# Designing a minibinder against a DUF4309 domain

A phenylalanine lies on one of the target's strands, with an arginine two residues away on either side. This mix of aromatic surface and charge marks the site studied here, on a DUF4309 domain-containing protein from Niallia. All structures are computed, and every verdict on binding comes from calculation, with no experiment behind it.

Target sequence: MLNKKPTITTVAVLTGAILGLGATSSSPIQPAQAEEKPSMESAITNEKAAEKLNQLYNRAFIGKSISYASDFQINKTTQKEVHKALGQPMPANENSEFDIYTATMGSPGFGFSYNENGTIQQIRYFGRNVERQQDIGGVTPAVLSSKLGSADNIRFISSTGEMNYIYKTGKYEIQFVIGRDNTVSHVNLMVKE

Starting minibinder, 63 residues: MDDDDDASVAEIRRRIRELRASPNPKDVAILAELARLLEQLDARGALDDEERDYLVMLRTYFQ

Co-folded model of the target and the binder:
Amino acid sequence: MLNKKPTITTVAVLTGAILGLGATSSSPIQPAQAEEKPSMESAITNEKAAEKLNQLYNRAFIGKSISYASDFQINKTTQKEVHKALGQPMPANENSEFDIYTATMGSPGFGFSYNENGTIQQIRYFGRNVERQQDIGGVTPAVLSSKLGSADNIRFISSTGEMNYIYKTGKYEIQFVIGRDNTVSHVNLMVKE
Amino acid sequence: MDDDDDASVAEIRRRIRELRASPNPKDVAILAELARLLEQLDARGALDDEERDYLVMLRTYFQ
């Protein structure tokens, strides 16, 4: 049968204090290292967020996301394949449309929704407050415009007060949802509306 | 922010910590109450970054 383990593949969620202990980035930036750094950590974070932004955008043209979900594709990868690759998501609630894989130890979280035929409908990326190379925290509408140009559509989400910046990427679209703090809260990838 | 708002936010945060420390923190009823409390903090502009990320995940979970 399908896996009957009610066991949650729960990653230890989120106490931000633990992230502080692991934040020292000793080697990842430059193996040769001699590079002159900006004087502020936020400038480095903004550059890494912009690189991740471009990565998300470029991969959206082929209906794929990034990180450990990078091999999954909209309308092709099945829920069974996602579960086989990642294990069990958070326990389903009766009305949940999404499998949730929570962030751990600097790795981003993901959500997956599915079409009636069992293939991925949407990939949602929760890559804030994770390892800097994975982190899209701090991306504002100004950064979106600077790196990607004007959004093809902008929609207000009245239920959450968020603004959705939508970019058409071939037959797909990638959506950067801007939270009330004026930074990206999450990123949606799906077939273009 | 005035003293009344601070006490209310602190009280909400204390309740959130209690629920997250429960024996079954992934229970749907506990997650639903966490979402409700975090929405109250969001309505007051009081979320920190970790709380906001958690609320985004919970909103998705209940979609």

The binder meets the target mainly with helix 3, which lies across target Phe126 and Ile100, while helix 2 reaches target Asn93 and Arg180. Mutations are always in the binder. Each variant is built on and compared with the incumbent, the best design so far.

## Variant 1: R59K

Binder Arg59, on helix 3, rests against target Thr160. Can lysine, also positive, stand in for it?

Prediction: Computed binding goes down, and the starting design remains the incumbent. The variant has no reliably modelled placement on the target. Charge alone seems insufficient, and arginine's reach and flat guanidinium group may matter.

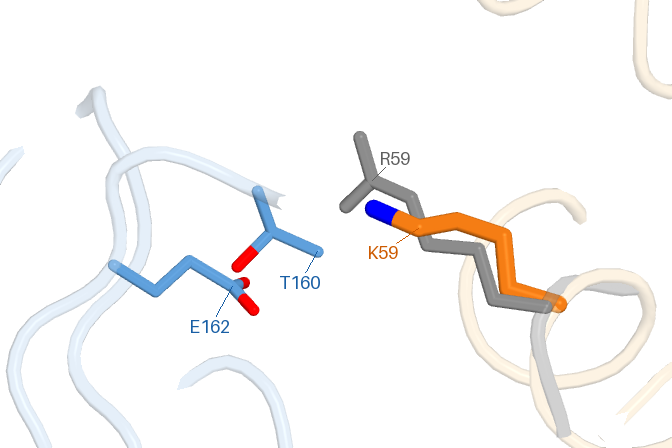
R59K beside target Thr160 and Glu162, with the old side chain in gray, the new one in orange and target residues in blue. Dashes in these pictures mark polar contacts in a single prediction; the text counts only contacts that most of the models share.

## Variant 2: E50F

Binder Glu50, on helix 3, has no lasting contact with the target. What does an aromatic ring do here?

Prediction: The variant is a poorer predicted binder and is dropped. Phe50 finds no steady partner either, and the salt bridge from neighbouring binder Asp49 to target Arg128 disappears. The bulky ring may disturb this polar patch.

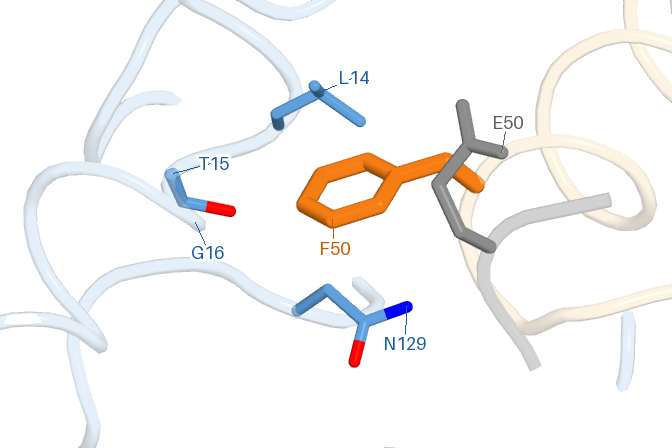
E50F with target Leu14, Thr15, Gly16 and Asn129.

## Variant 3: Y61H and F62L

Near the end of helix 3, binder Tyr61 packs against target Met90, Asn93 and Ile100. It hydrogen-bonds to the backbone of target Pro91, and its own backbone bonds to target Asn93 and Ser96. Binder Phe62 only grazes Asn93. How do smaller side chains fare?

Prediction: The pair is predicted to bind far worse and is discarded. No dependable complex emerges. Histidine probably cannot match tyrosine's combination of packing and reach, though either mutation could be responsible.

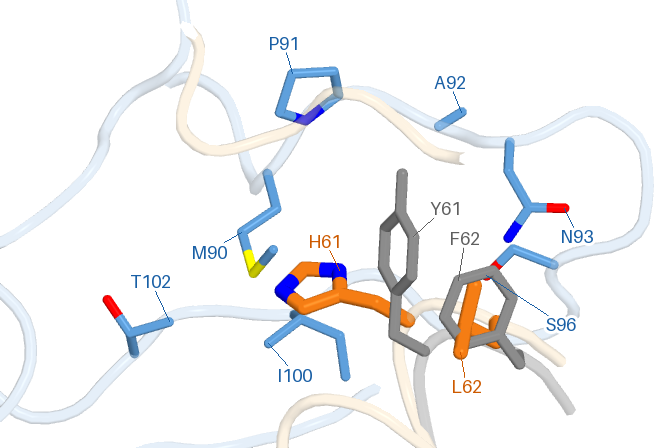
Y61H and F62L laid onto the incumbent's pose, near target Met90, Pro91, Asn93 and Ile100.

## Variant 4: M57F and Q63R

Binder Met57, on helix 3, lies against target Met90 and Ile100. The terminal binder residue, Gln63, touches target Phe98 and hydrogen-bonds to target Arg124. What happens when both grow?

Prediction: Computed binding falls sharply, so the incumbent stays. The binder's position becomes uncertain. A rigid ring may fit poorly where methionine can bend, and Arg63 may repel target Arg124, but this variant cannot separate the two.

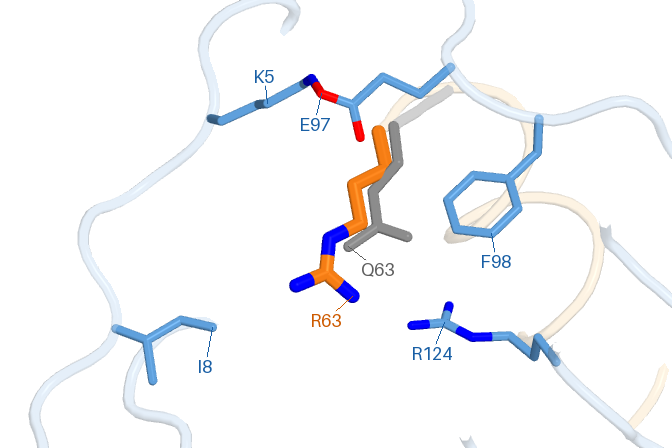
Q63R with target residues including Glu97, Phe98 and Arg124.

## Variant 5: D42W and E50G

Binder Asp42, on helix 2, packs against target Arg180 and forms a salt bridge with it, while binder Glu50 has no steady partner. What follows from trading these acids for tryptophan and glycine?

Prediction: The pair is expected to reduce affinity and is not kept. The model settles on no clear arrangement. Tryptophan cannot form the salt bridge, a plausible cause, although glycine's share is unknown.

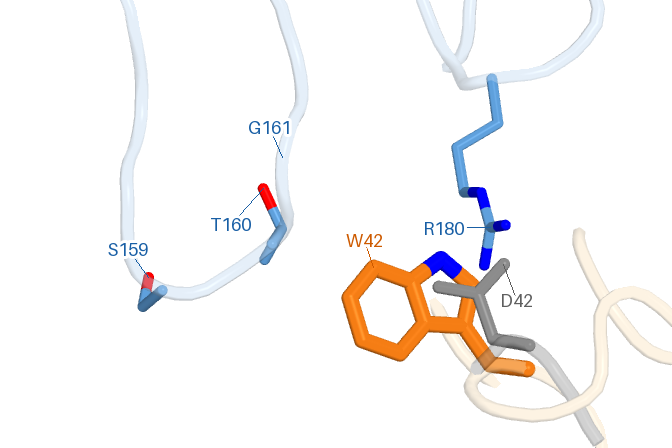
D42W with target Ser159, Thr160, Gly161 and Arg180.

## Variant 6: Y54G and F62L

Binder Tyr54, on helix 3, makes no consistent target contact, and binder Phe62 just brushes target Asn93. Does the design need these rings?

Prediction: This is a much poorer predicted binder and is set aside. It has no trustworthy docked structure, and the old contacts do not explain the loss. The rings may support the binder's own fold, and glycine can also loosen a helix.

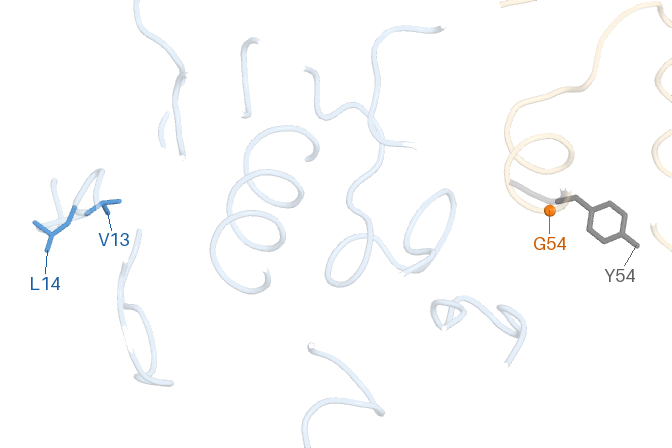
Y54G with target Val13 and Leu14.

## Variant 7: Q63R

Binder Gln63 touches target Phe98 and hydrogen-bonds to target Arg124. What does arginine do here on its own?

Prediction: Q63R is expected to hurt binding, and the incumbent holds. The placement is again unreliable. Replacing a neutral hydrogen-bond partner of Arg124 with a like charge is a likely reason. The drop is smaller than in variant 4, suggesting that M57F adds a cost there.

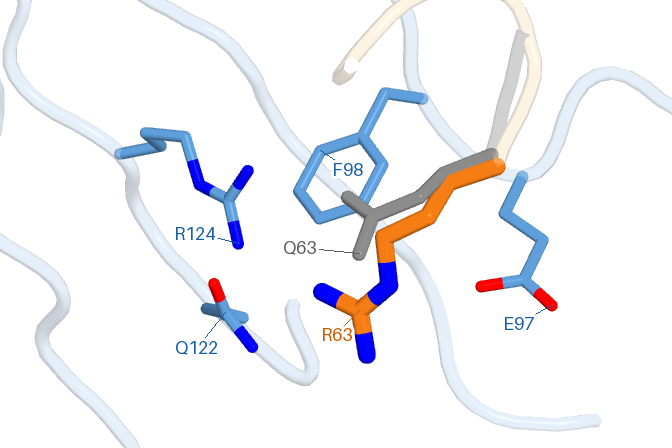
Q63R with target Glu97, Phe98, Gln122 and Arg124.

## Variant 8: Y54S

Binder Tyr54 has no steady partner on the target. Can serine, with a hydroxyl but no ring, take its place?

Prediction: Computed binding goes down steeply, and the mutation is rejected. No convincing complex is modelled. This isolates position 54 as important, although target contacts do not say why. The large ring perhaps holds helix 3 in place within the binder.

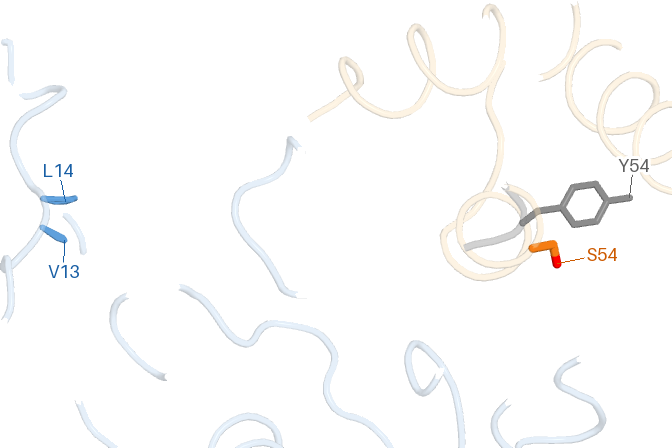
Y54S with target Val13 and Leu14.

## Variant 9: D42Q

Binder Asp42 forms a salt bridge with target Arg180. How does a neutral, polar glutamine compare?

Prediction: The variant is predicted to bind worse and is not carried forward. Gln42 still packs against Arg180, but the salt bridge is gone, as is the one between binder Asp49 and target Arg128. Together with variant 5, this suggests that the negative charge matters.

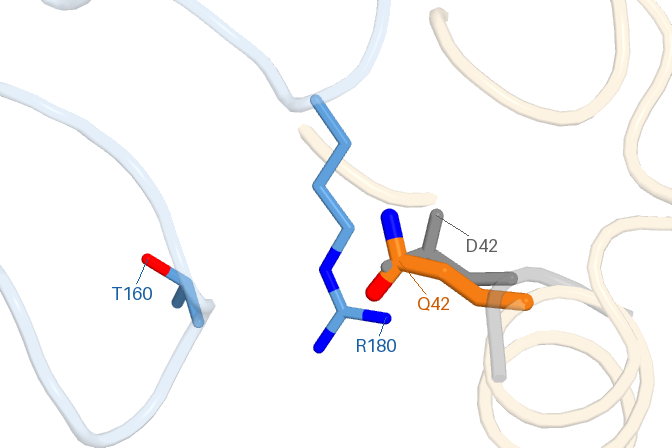
D42Q with target Thr160 and Arg180.

## Variant 10: V28L and Y54I

Binder Val28, on helix 2, sits against target Asn93, while binder Tyr54 lacks a regular target contact. What do leucine and isoleucine bring?

Prediction: The pair is expected to reduce affinity greatly, leaving the incumbent unchanged. The binding geometry is unresolved. Since Y54S alone is costly, losing the ring could account for this too. The effect of V28L remains unknown.

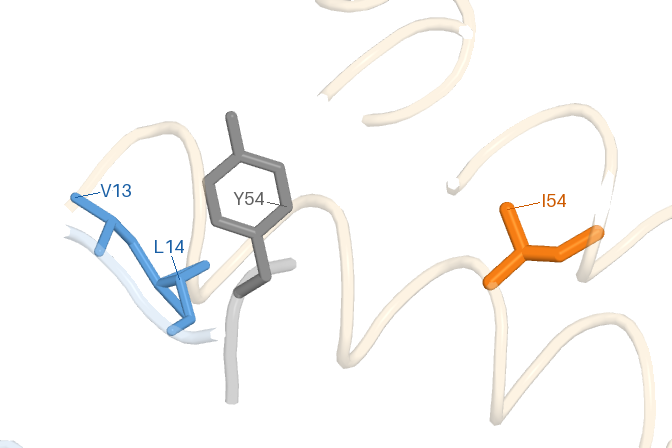
Y54I laid onto the incumbent's pose, with target Val13 and Leu14.

## Variant 11: R59Q and F62I

Binder Arg59 leans on target Thr160, and binder Phe62 lightly touches target Asn93. What if one becomes neutral and the other aliphatic?

Prediction: The result is a far poorer predicted binder and is dropped. It adopts no credible position on the target. Glutamine gives up both reach and charge near target Glu162, which may contribute, but F62I could share the blame.

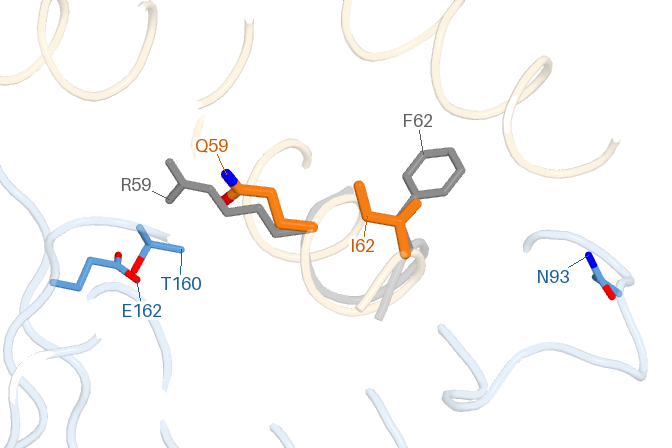
R59Q and F62I with target Asn93, Thr160 and Glu162.

## Variant 12: R59H

Binder Arg59 contacts target Thr160. Can histidine's flat, nitrogen-bearing ring do the same job?

Prediction: Computed binding drops a long way, and Arg59 stays. The complex cannot be modelled with confidence. Histidine is short and mostly neutral, and it fares worse than lysine, so length and positive charge probably both count.

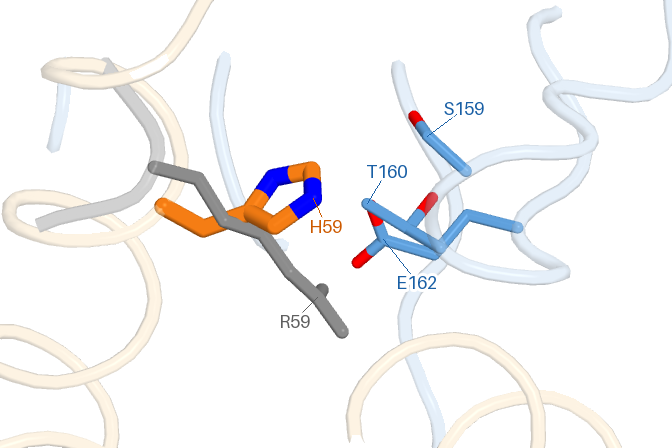
R59H with target Ser159, Thr160 and Glu162.

## Variant 13: K26M

Binder Lys26, in the loop before helix 2, makes only glancing contact with target Met90. What does an uncharged chain of similar length do?

Prediction: K26M is expected to enhance affinity, and this variant becomes the incumbent. Met26 packs against target Met90 and Pro91. Both are nonpolar, so they likely suit methionine better than lysine, whose charged tip prefers water.

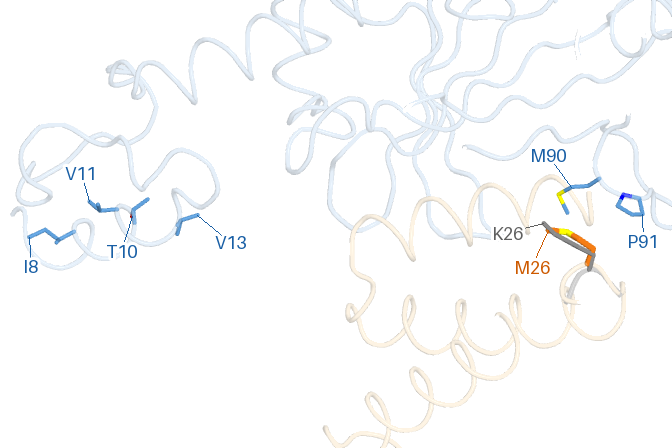
K26M with target residues including Met90 and Pro91.

## Variant 14: V56A

In the incumbent, binder Val56 on helix 3 packs against target Phe126, Ser185 and His186. What happens when it shrinks to alanine?

Prediction: Computed binding goes up, and V56A joins K26M in the incumbent. Ala56 keeps only the contact with Phe126, so added contacts at this position do not explain the gain. Alanine favors helices more than valine does, and its small size may let helix 3 sit more comfortably.

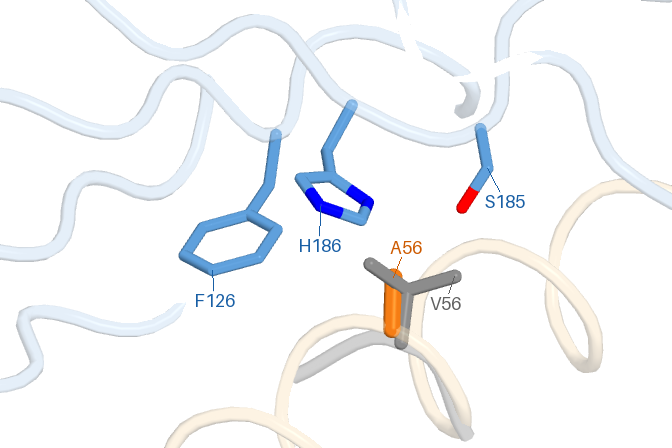
V56A with target Phe126, Ser185 and His186.

## Variant 15: A43R and D53N

Binder Ala43, on helix 2, skims target Arg180. Binder Asp53, on helix 3, now packs against target Arg128 and Asn129, without its original salt bridge. How does adding a positive charge and removing a negative one play out?

Prediction: The variant is a better predicted binder, and both mutations enter the incumbent. Arg43 still only skims Arg180. Asn53 packs against target Phe126 and Arg128 and hydrogen-bonds to the Arg128 backbone, while binder Tyr61 loses its backbone bonds to target Asn93 and Ser96. Asparagine's amide can donate a hydrogen bond where aspartate cannot, which may help, but neither mutation is tested alone.

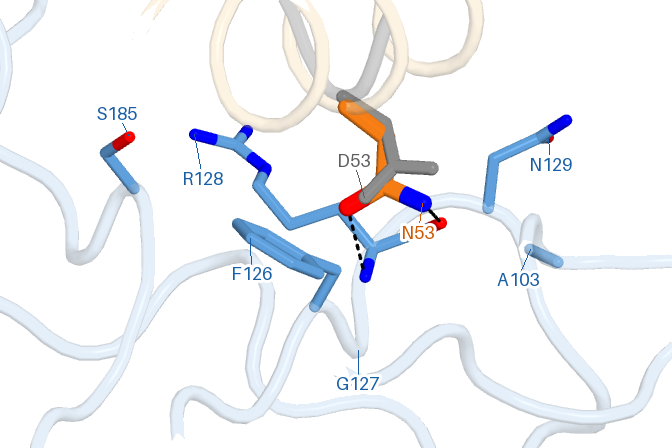
D53N with target residues including Phe126, Gly127, Arg128 and Asn129.

## Variant 16: E50G

Binder Glu50 now lies against target Asn129. What comes of removing its side chain?

Prediction: Computed binding is about the same, so the incumbent keeps Glu50. Gly50 scarcely reaches Asn129, and binder Tyr61 regains its backbone hydrogen bond to target Asn93. Glutamate seems to contribute little, which hints that D42W causes the loss in variant 5, although the background differs.

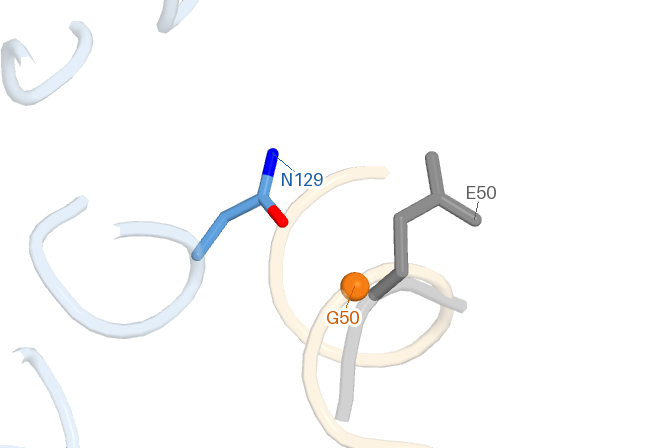
E50G with target Asn129.

## Variant 17: R36A

Binder Arg36, on helix 2, has no persistent target contact. What is the effect of alanine here?

Prediction: Expected affinity is essentially unchanged, and the mutation is not adopted. Ala36 makes no steady contact either. Unlike Tyr54, this side chain appears to have no important indirect role.

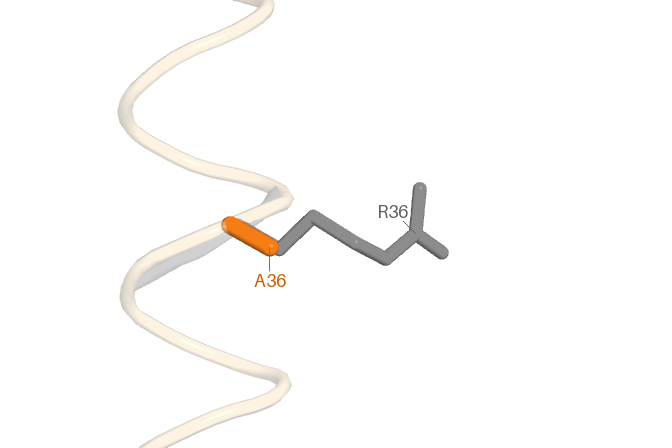
R36A, with no target residue close enough to be drawn.

## Variant 18: R52V

Binder Arg52, on helix 3, packs against target Asp181 and forms a salt bridge with it, but also lies near the like charge of target Arg128. How does neutral valine fare between them?

Prediction: R52V is predicted to bind much worse, and the incumbent stands. The variant has no well-defined placement. Losing the salt bridge and the long side chain's packing probably outweighs any relief from repulsion.

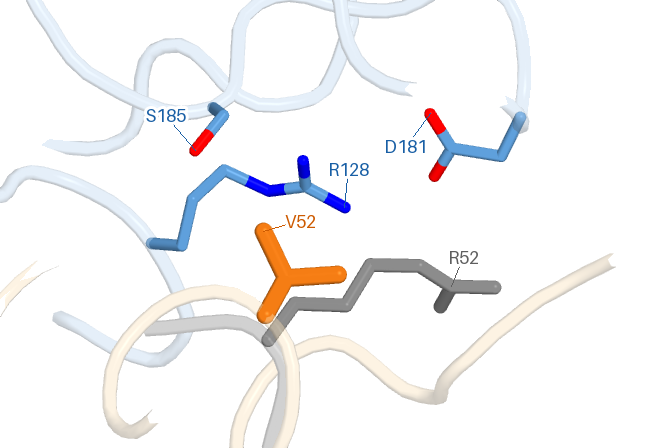
R52V with target Arg128, Asp181 and Ser185.

## The resulting design

The best design overall is variant 15, carrying K26M, A43R, D53N and V56A. It is predicted to bind far better than the start, and its interface is modelled with confidence.

Final sequence: MDDDDDASVAEIRRRIRELRASPNPMDVAILAELARLLEQLDRRGALDDEERNYLAMLRTYFQ

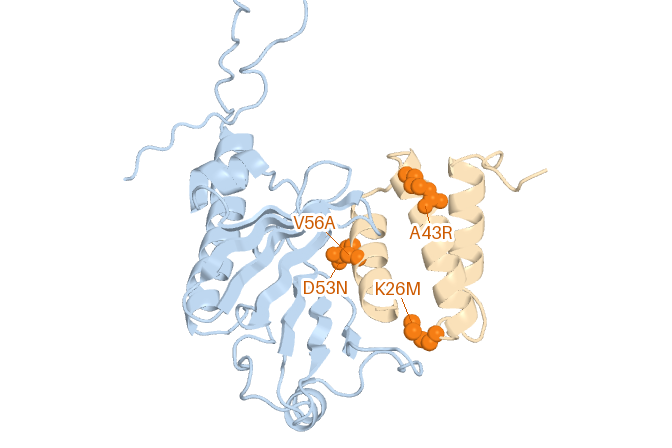
The whole final complex, with the target in pale blue, the binder in pale orange and side chains that differ from the start as orange spheres.

## What this target wants from a binder

At the centre, the predictions favor a helix with small Ala56 against target Phe126 and flexible Met57 against target Ile100, Thr102 and Phe126. Binder Thr60, never varied, packs on the same strands and hydrogen-bonds to target Arg124. The target's Met90 and Pro91 loop suits nonpolar Met26 and the ring and hydroxyl of Tyr61, though Tyr61 is changed only in a pair.

Around the rim, the predictions favor matched charges: binder Asp42 with target Arg180, binder Asp49 with target Arg128, and binder Arg52 with target Asp181. Binder Arg59 belongs here too, forming a salt bridge with target Glu162 in the final model. Neutral amides fit at binder position 63, beside target Arg124, and apparently at 53, beside the target Arg128 backbone.

The predictions argue against neutralizing binder positions 42 or 52, shortening Arg59, or placing arginine at 63 or phenylalanine at 50. They also favor keeping Tyr54, despite its lack of steady target contact. Binder Phe62 warrants caution, since every variant that replaces it is predicted to bind far worse, though always alongside another mutation.